Substitutions in an antibody Fv against a Streptococcus TetR family regulator

The target was a TetR family transcriptional regulator from Streptococcus.

Target sequence: MSYFEERFQQIYEKFLFSLKIYSYDSSRREACYQDCLGEMDSLFLRHDTHDLFAKKLLDCKNAFQRKVKKAYLGI

Starting Fv, numbered sequentially along each chain: VH: EVQLQQSGAELVRPGASVKLSCKASGYTFANSYMHWVKQTPVHGLEWIGAIYVDRGTTVYNQKFKGKATLTADISSTTAYMELRSLTSEDSAVYFCISFDLETLLYYWGQGTTLTVSS VL: DIVMTQSPSSLAVSAGEKVTLSCKSSQSLLYSDNKKNGLAWYQQKPGLSPTLLIYWASNRASGVPDRFTGSGSGTDFTLTITSVQAEDLAVYYCKQSVDLPTFGGGTKLEIK

Folding the sequences together gives this model.
């Protein structure tokens, strides 16, 4: 697993854990969701984005953010 | 053609606030990260922060937390940076820089000169 | 934050001379994924915005003349300009984006 995939996976796993902790608190669930999206935005931001590498990094971020949304919505 | 048109030069007094603007055209503004950098002779280029225009998510260099606030207005395709509690150390040229997620290229504005003087 | 240190702060050379600009980082810029360094060089001519010269430490951006060569790895990087031209009058910045973006302090190149 690439460095970027590992980092996005760590952010995603932290989010899944938080969802379990706050499953009964819609306000905290929403905050965790937004924090997760923000962390993934921030990770993407920090990388030099040129050529095909930028495309791969963006595709990876988008794939993880789709996973986050599915987990948040329970689908 | 992608263009970033920054607002004109500003002369302001210490203690005031200023809001600099960066008008984008030629691409899908929401599908971009807008960065801001400060340039002075002493420190060169310093990254202030960025906003993911679509989501409104901001990331700041710790040095500029509390000093700078980044916002974006999708309807007017304009990004903003507000600088508060101005001092002479805020005198600089400020650039906006868009990273367009469709082309995966960076585009630089022309810069705005801010002078903070008594 | 990753600190980027450039040297010299300024220099003046005659047209046709070779110059070497140094950029050092406080941490390795090497990506394990592709074994490349997240290091770029920018050129800023007087009165203009910076433009990209080199990315991934050694890749020339489109339209950049062959006389500009980036090299180095890990923490030590070099921009070499062979046969300096009058239009190369500029400030040169290195930048890392392995973490939150940071720039070097710049090197001002003047032509005698």
């Amino acid at each position: 697993m690439s460095y970027f995939e590992e980092r996005f996976q760590q952010i995603y796993e932290k989010f899944l854990f938080s969802l379990k902790i706050y499953s009964y608190d819609s306000s905290r669930r929403e905050a965790c969701y937004q924090d997760c999206l923000g962390e993934m935005d921030s990770l993407f931001l920090r990388h030099d984005t040129h050529d095909l590498f930028a495309k791969k990094l963006l595709d990876c971020k988008n794939a993880f953010q789709r996973k986050v949304k599915k987990a948040y919505l329970g689908i | 053609e992608v263009q970033l048109q920054q607002s004109g030069a500003e002369l302001v007094r210490p203690g005031a606030s200023v809001k600099l603007s960066c008008k984008a055209s030629g691409y899908t503004f929401a599908n971009s990260y807008m960065h801001w950098v400060k340039q002075t002779p002493v420190h060169g280029l310093e990254w202030i922060g960025a906003i993911y225009v679509d989501r409104g998510t901001t990331v700041y260099n710790q040095k500029f937390k509390g000093k700078a606030t980044l916002t974006a207005d999708i309807s007017s395709t304009t990004a903003y940076m507000e600088l508060r509690s101005l001092t002479s150390e805020d005198s600089a040229v400020y650039f906006c820089i868009s990273f367009d997620l469709e082309t995966l290229l960076y585009y630089w504005g022309q810069g705005t000169t801010l002078t903070v003087s008594s | 934050d990753i600190v980027m240190t450039q040297s010299p702060s300024s220099l003046a050379v005659s047209a046709g001379e070779k110059v070497t600009l140094s950029c050092k980082s406080s941490q390795s810029l090497l990506y394990s994924d592709n074994k490349k360094n997240g290091l770029a060089w920018y050129q800023q001519k007087p009165g203009l915005s910076p433009t990209l010269l080199i990315y991934w430490a050694s890749n020339r951006a489109s339209g950049v003349p062959d006389r500009f060569t980036g090299s180095g790895s890990g923490t030590d990087f070099t921009l070499t300009i062979t046969s300096v031209q009058a239009e190369d009058l500029a400030v040169y910045y290195c930048k890392q984006s392995v973490d939150l973006p940071t720039f070097g302090g710049g090197t001002k190149l003047e032509i005698k």

Every structure and binding outcome here came from prediction, not measurement.

Round 1 changed heavy-chain L to R at position 104 and Y to G at position 106, plus light-chain Y to D at position 55. The predicted hold on the target became much looser. The leucine had rested on target A54 and K55, and both tyrosines on target H50. The variant could not be placed reliably, so the cause stayed uncertain, and the starting design remained the parent.

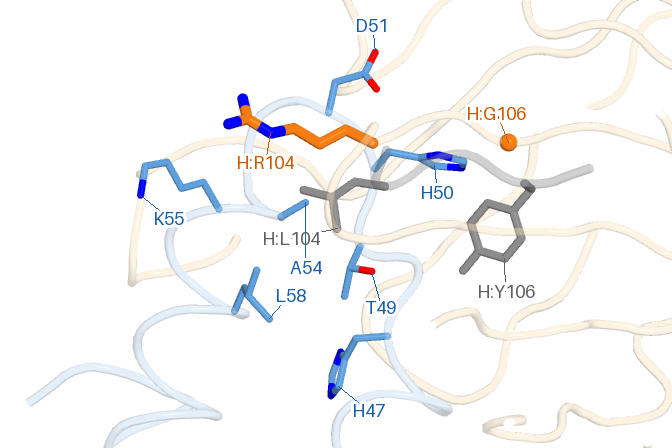
Heavy-chain L to R at position 104 and Y to G at position 106, with old side chains gray, new ones orange and target residues, including H50, A54 and K55, blue. Each close-up shows one of several predicted models, with close polar atoms joined by dashes; the description keeps to bonds found in a majority of the models.

Round 2 changed heavy-chain Y to R at position 106, which, per the model, probably boosted affinity greatly. The tyrosine had simply leaned on target H50. The arginine formed a salt bridge with target D48 and hydrogen bonds to H50 and the T49 backbone. A long, positive hydrogen-bond donor apparently suited this acidic loop, and the variant became the parent.

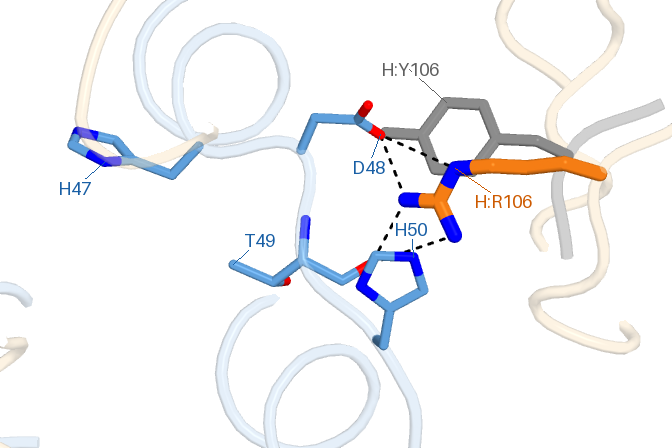
Heavy-chain Y to R at position 106, beside target D48, T49 and H50.

Round 3 swapped heavy-chain R to I at position 55, giving a much weaker predicted binder. The arginine had paired with target D41, hydrogen-bonded to Q65 and lain against L37. Isoleucine, with no charge or polar tip, only grazed L37, which likely explained the loss. The parent was kept.

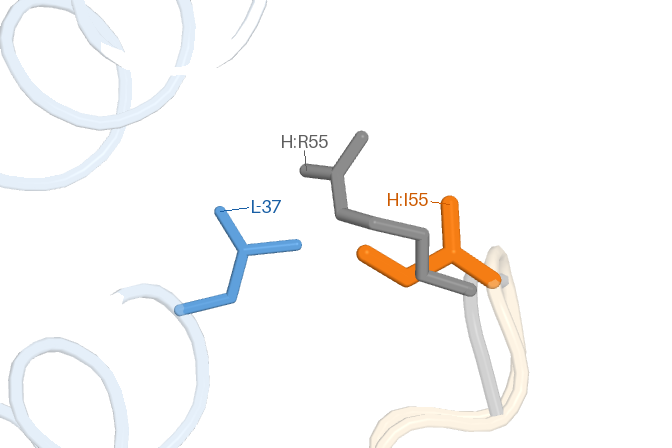
Heavy-chain R to I at position 55 near target L37, with the old binder laid onto the new pose.

Round 4 combined heavy-chain R to Y at position 106 with light-chain W to Y at position 56. The modelled hold was much looser than the parent's. The reversal gave up the arginine's salt bridge and hydrogen bonds. The tryptophan had covered target T49, H50 and F53 and hydrogen-bonded to D51, whereas the smaller tyrosine reached only H50. Given round 2, the reversal alone may have been enough.

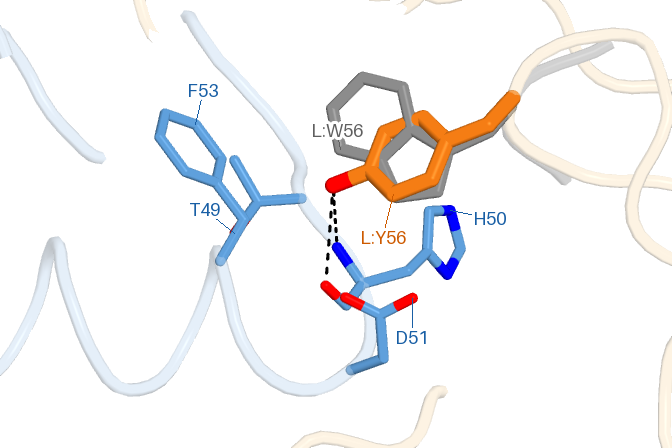
Light-chain W to Y at position 56, with target T49, H50, D51 and F53.

Round 5 changed heavy-chain Y to V at position 52 and R to Q at position 55, and computed affinity fell sharply. Valine still met target D41, as tyrosine had, but glutamine made no lasting contact. As in round 3, this pointed to the missing arginine, although the substitutions were not separated.

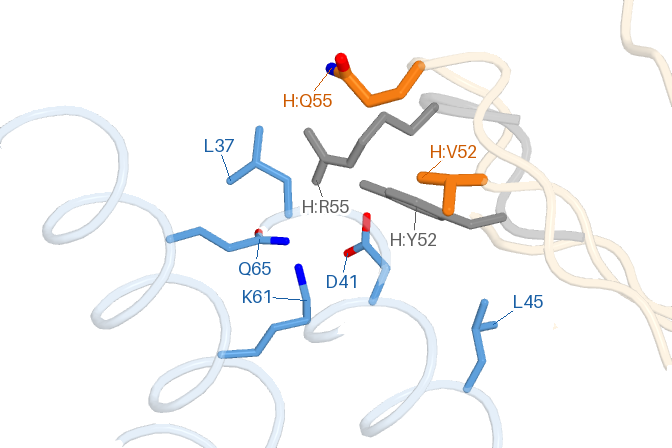
Heavy-chain Y to V at position 52 and R to Q at position 55, with target L37, D41 and Q65.

Round 6 changed heavy-chain A to R at position 50 and Y to F at position 52, plus light-chain D to N at position 99. The result was expected to bind far more weakly. The original residues had contacted target L45, D41 and R46, respectively. Crowding at L45 or a lost salt bridge to R46 was plausible, but there was no dependable pose to check.

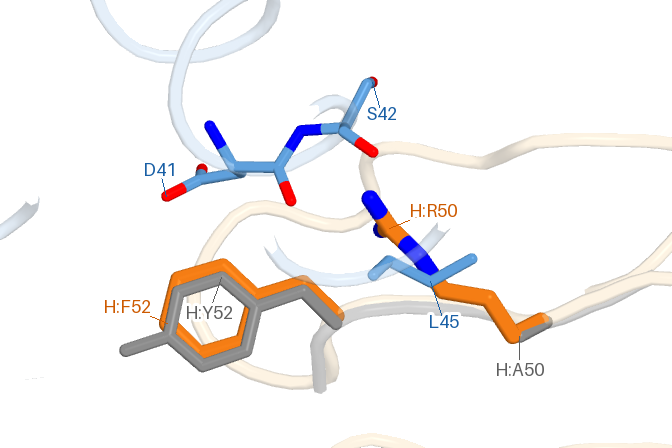
Heavy-chain A to R at position 50 and Y to F at position 52, laid onto the parent's pose near target D41, S42 and L45.

Round 7 changed light-chain K to A at position 36 and P to L at position 101, leaving the predicted hold much looser. Alanine lost a faint contact with target D51, and leucine brushed target L45 and D48. Heavy-chain H35 gained a hydrogen bond to target D48, but heavy-chain W47 and A50 left target L45. The bulkier leucine may have shifted the interface. The round 2 design remained the parent.

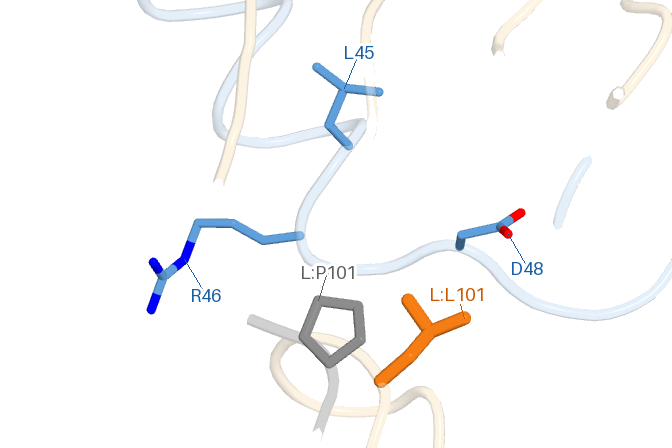
Light-chain P to L at position 101, with target L45, R46 and D48.

Round 8 paired heavy-chain L to K at position 105 with light-chain P to S at position 101, which probably raised affinity, according to the model. Neither old residue had touched the target steadily. The lysine did not either, and serine only skimmed target D48. However, light-chain L100 gained a backbone-to-backbone hydrogen bond with target R46, suggesting an indirect benefit through loop shape. Both substitutions were carried forward.

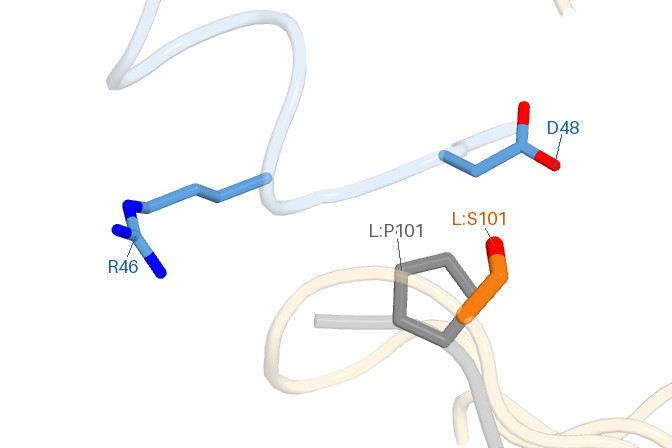
Light-chain P to S at position 101, near target R46 and D48.

Round 9 changed heavy-chain Y to M at position 52, plus light-chain K to G at position 35 and V to Y at position 98. This made a stronger predicted binder. Where tyrosine had met target D41, the flexible methionine settled against F44 and L45, plausibly a good hydrophobic match. Light-chain position 35 stayed out of steady contact, and position 98 kept its backbone hydrogen bond to target H47. Heavy-chain Y33 and H35 gained hydrogen bonds to target D48. No single substitution could be credited, and all three entered the parent.

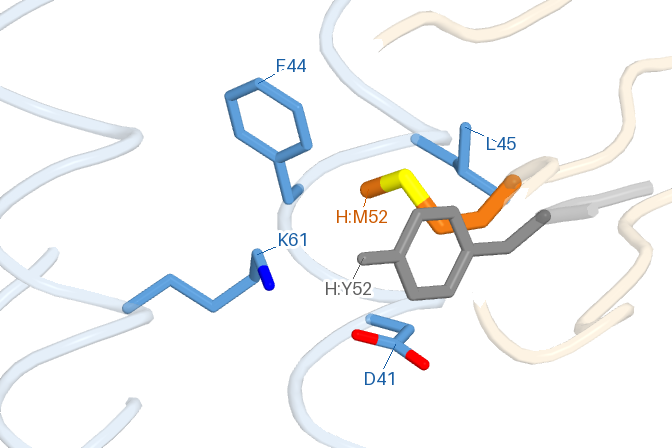
Heavy-chain Y to M at position 52, with target D41, F44 and L45.

Round 10 changed heavy-chain L to Q at position 101, plus light-chain Y to L at position 31 and N to S at position 34. The computed hold loosened greatly. Glutamine gained a hydrogen bond to target K61 but left F44. The light-chain leucine lost the tyrosine's contacts with target F4 and H47, including its hydrogen bond, and serine drew back from F53. Poorer coverage of these aromatic residues probably outweighed the new bond.

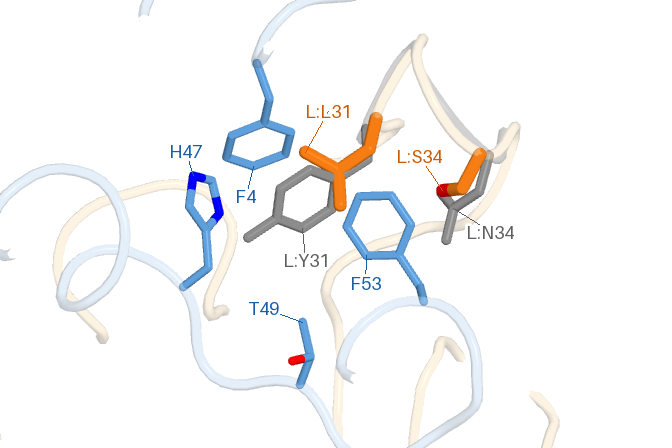
Light-chain Y to L at position 31 and N to S at position 34, with target F4, H47 and F53.

Round 11 combined heavy-chain T to P at position 57 with light-chain L to F at position 100, and predicted affinity dropped steeply. Proline stayed against target G38 and D41 but, lacking a hydroxyl, lost the threonine's hydrogen bond to D41. Phenylalanine preserved the leucine's contacts with target R46, making proline the likelier cause.

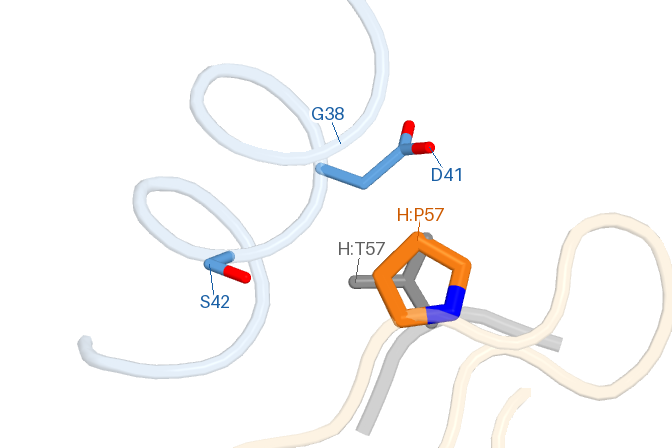
Heavy-chain T to P at position 57, beside target G38, D41 and S42.

Round 12 swapped light-chain S to R at position 97, producing a far weaker binder in the model. Serine had nestled against target D48 and hydrogen-bonded to its backbone. Arginine added a salt bridge, but heavy-chain Y33 and H35 lost their hydrogen bonds to that aspartate. The large side chain seemingly displaced existing partners from a site already well supplied with positive charge.

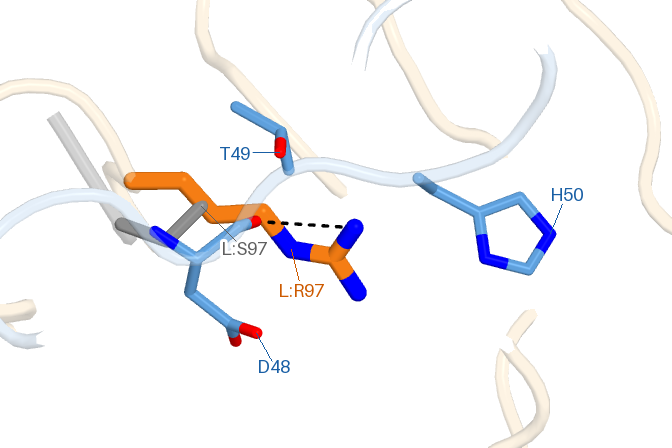
Light-chain S to R at position 97, with target D48, T49 and H50.

Round 13 changed heavy-chain F to S at position 99, plus light-chain Y to M at position 31 and D to F at position 99. The expected hold was much looser. Serine lost contact with target A54, and methionine touched target F4 and F53 but gave up H47. The new phenylalanine lay against target R46 without the aspartate's salt bridge. Any of these losses could have contributed.

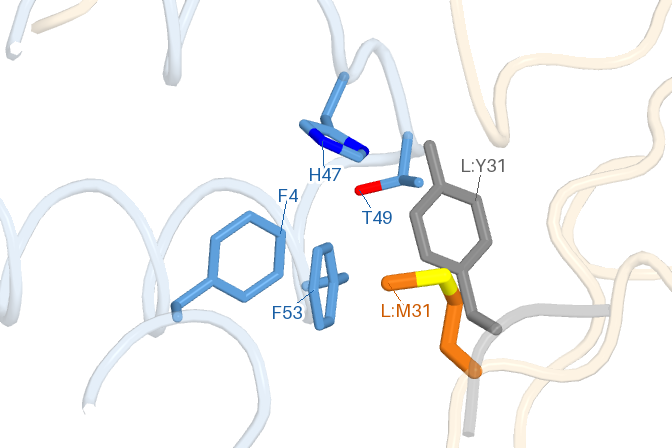
Light-chain Y to M at position 31, with target F4, H47 and F53.

Round 14 changed heavy-chain H to F at position 35, plus light-chain S to D at position 32 and S to T at position 101. Per the model, affinity probably stayed about the same. Phenylalanine lost the histidine's hydrogen bond to target D48, while both light-chain positions had marginal contact at most, before and after. That bond thus appeared dispensable, unless another change compensated. The parent was retained.

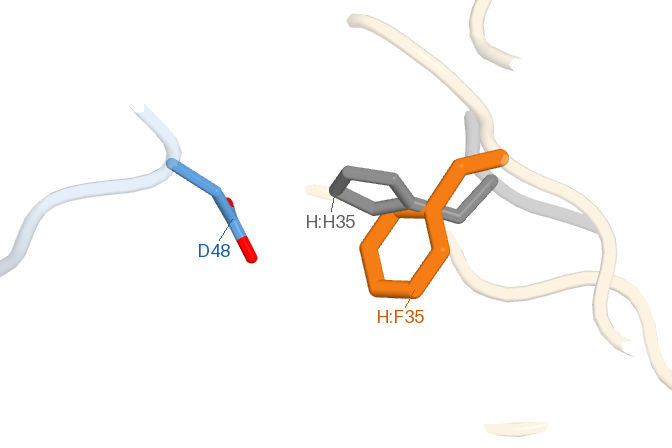
Heavy-chain H to F at position 35, near target D48.

Round 15 paired heavy-chain F to L at position 99 with light-chain D to T at position 99, giving a much weaker predicted binder. Leucine no longer reached target A54, and neutral threonine could not keep the salt bridge to target R46. Heavy-chain Y33 and H35 also lost their hydrogen bonds to target D48, so the disturbance seemed to spread.

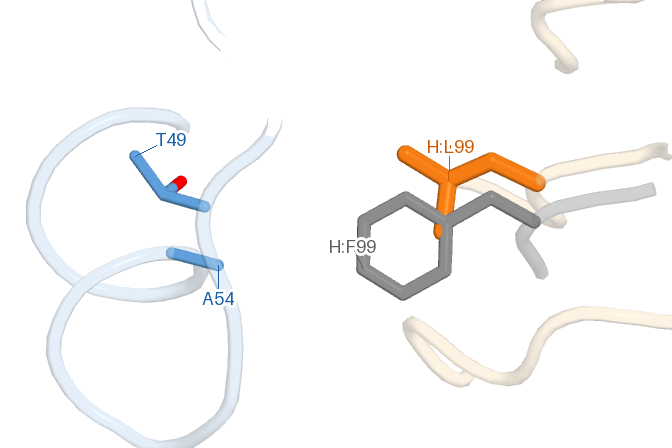
Heavy-chain F to L at position 99, with target T49 and A54.

Round 16 combined heavy-chain L to D at position 104 with light-chain D to F at position 99, leaving the modelled hold far looser. The leucine had rested on target D51 and K55, whereas aspartate hardly reached D51 and L52, perhaps repelled by the like charge of D51. Phenylalanine again removed the salt bridge to target R46. Neither substitution was kept.

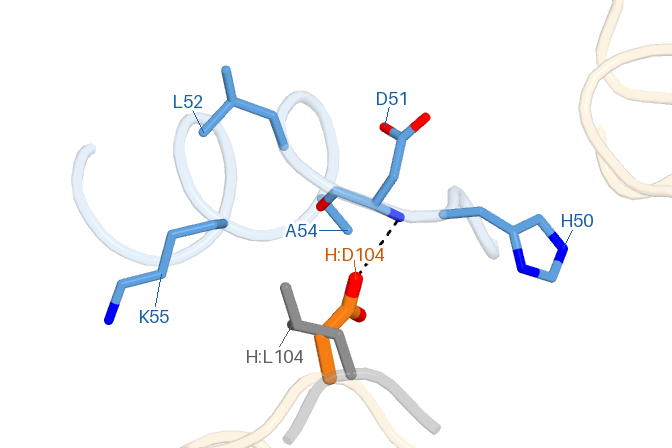
Heavy-chain L to D at position 104, with target D51, L52 and K55.

The best design overall came from round 9 and was predicted to bind far better than the start. Its heavy chain carried Y to M at position 52, L to K at position 105 and Y to R at position 106. Its light chain carried K to G at position 35, V to Y at position 98 and P to S at position 101.

Final Fv: VH: EVQLQQSGAELVRPGASVKLSCKASGYTFANSYMHWVKQTPVHGLEWIGAIMVDRGTTVYNQKFKGKATLTADISSTTAYMELRSLTSEDSAVYFCISFDLETLKRYWGQGTTLTVSS VL: DIVMTQSPSSLAVSAGEKVTLSCKSSQSLLYSDNGKNGLAWYQQKPGLSPTLLIYWASNRASGVPDRFTGSGSGTDFTLTITSVQAEDLAVYYCKQSYDLSTFGGGTKLEIK

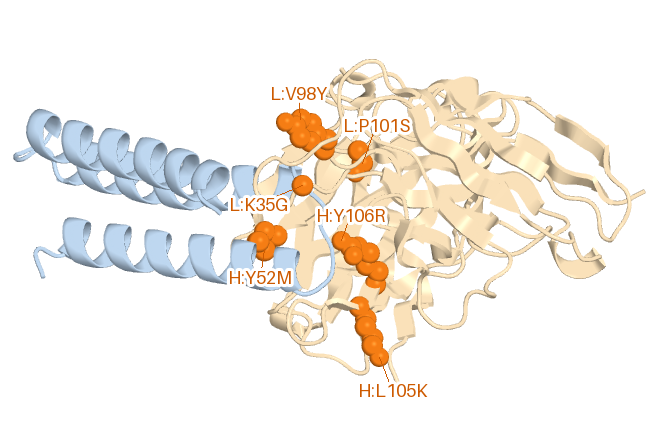
The final complex, with the target pale blue, the binder pale orange and side chains that differ from the start as orange spheres.

The predictions favored well-placed complementary charges. The clearest cases, each tested alone, were heavy-chain R106 at the target's D48 to H50 loop and heavy-chain R55 at target D41. Light-chain D99 opposite target R46 also looked important, since every variant replacing it fared much worse, though always alongside other substitutions.

On the less direct evidence of combined substitutions, they favored hydrophobic side chains at heavy-chain positions 52, 99, 101 and 104, around target F44, L45, A54, K55 and L58. They also favored hydrogen-bonding aromatics at light-chain Y31 and W56, facing target F4, H47, D51 and F53, and a hydroxyl at heavy-chain position 57 for target D41. They argued against removing the salt bridges, making those hydrophobic positions polar, or adding bulk at light-chain position 97 and perhaps 101. Beside target D48, a small side chain at light-chain position 97 was preferred even over one that added a salt bridge.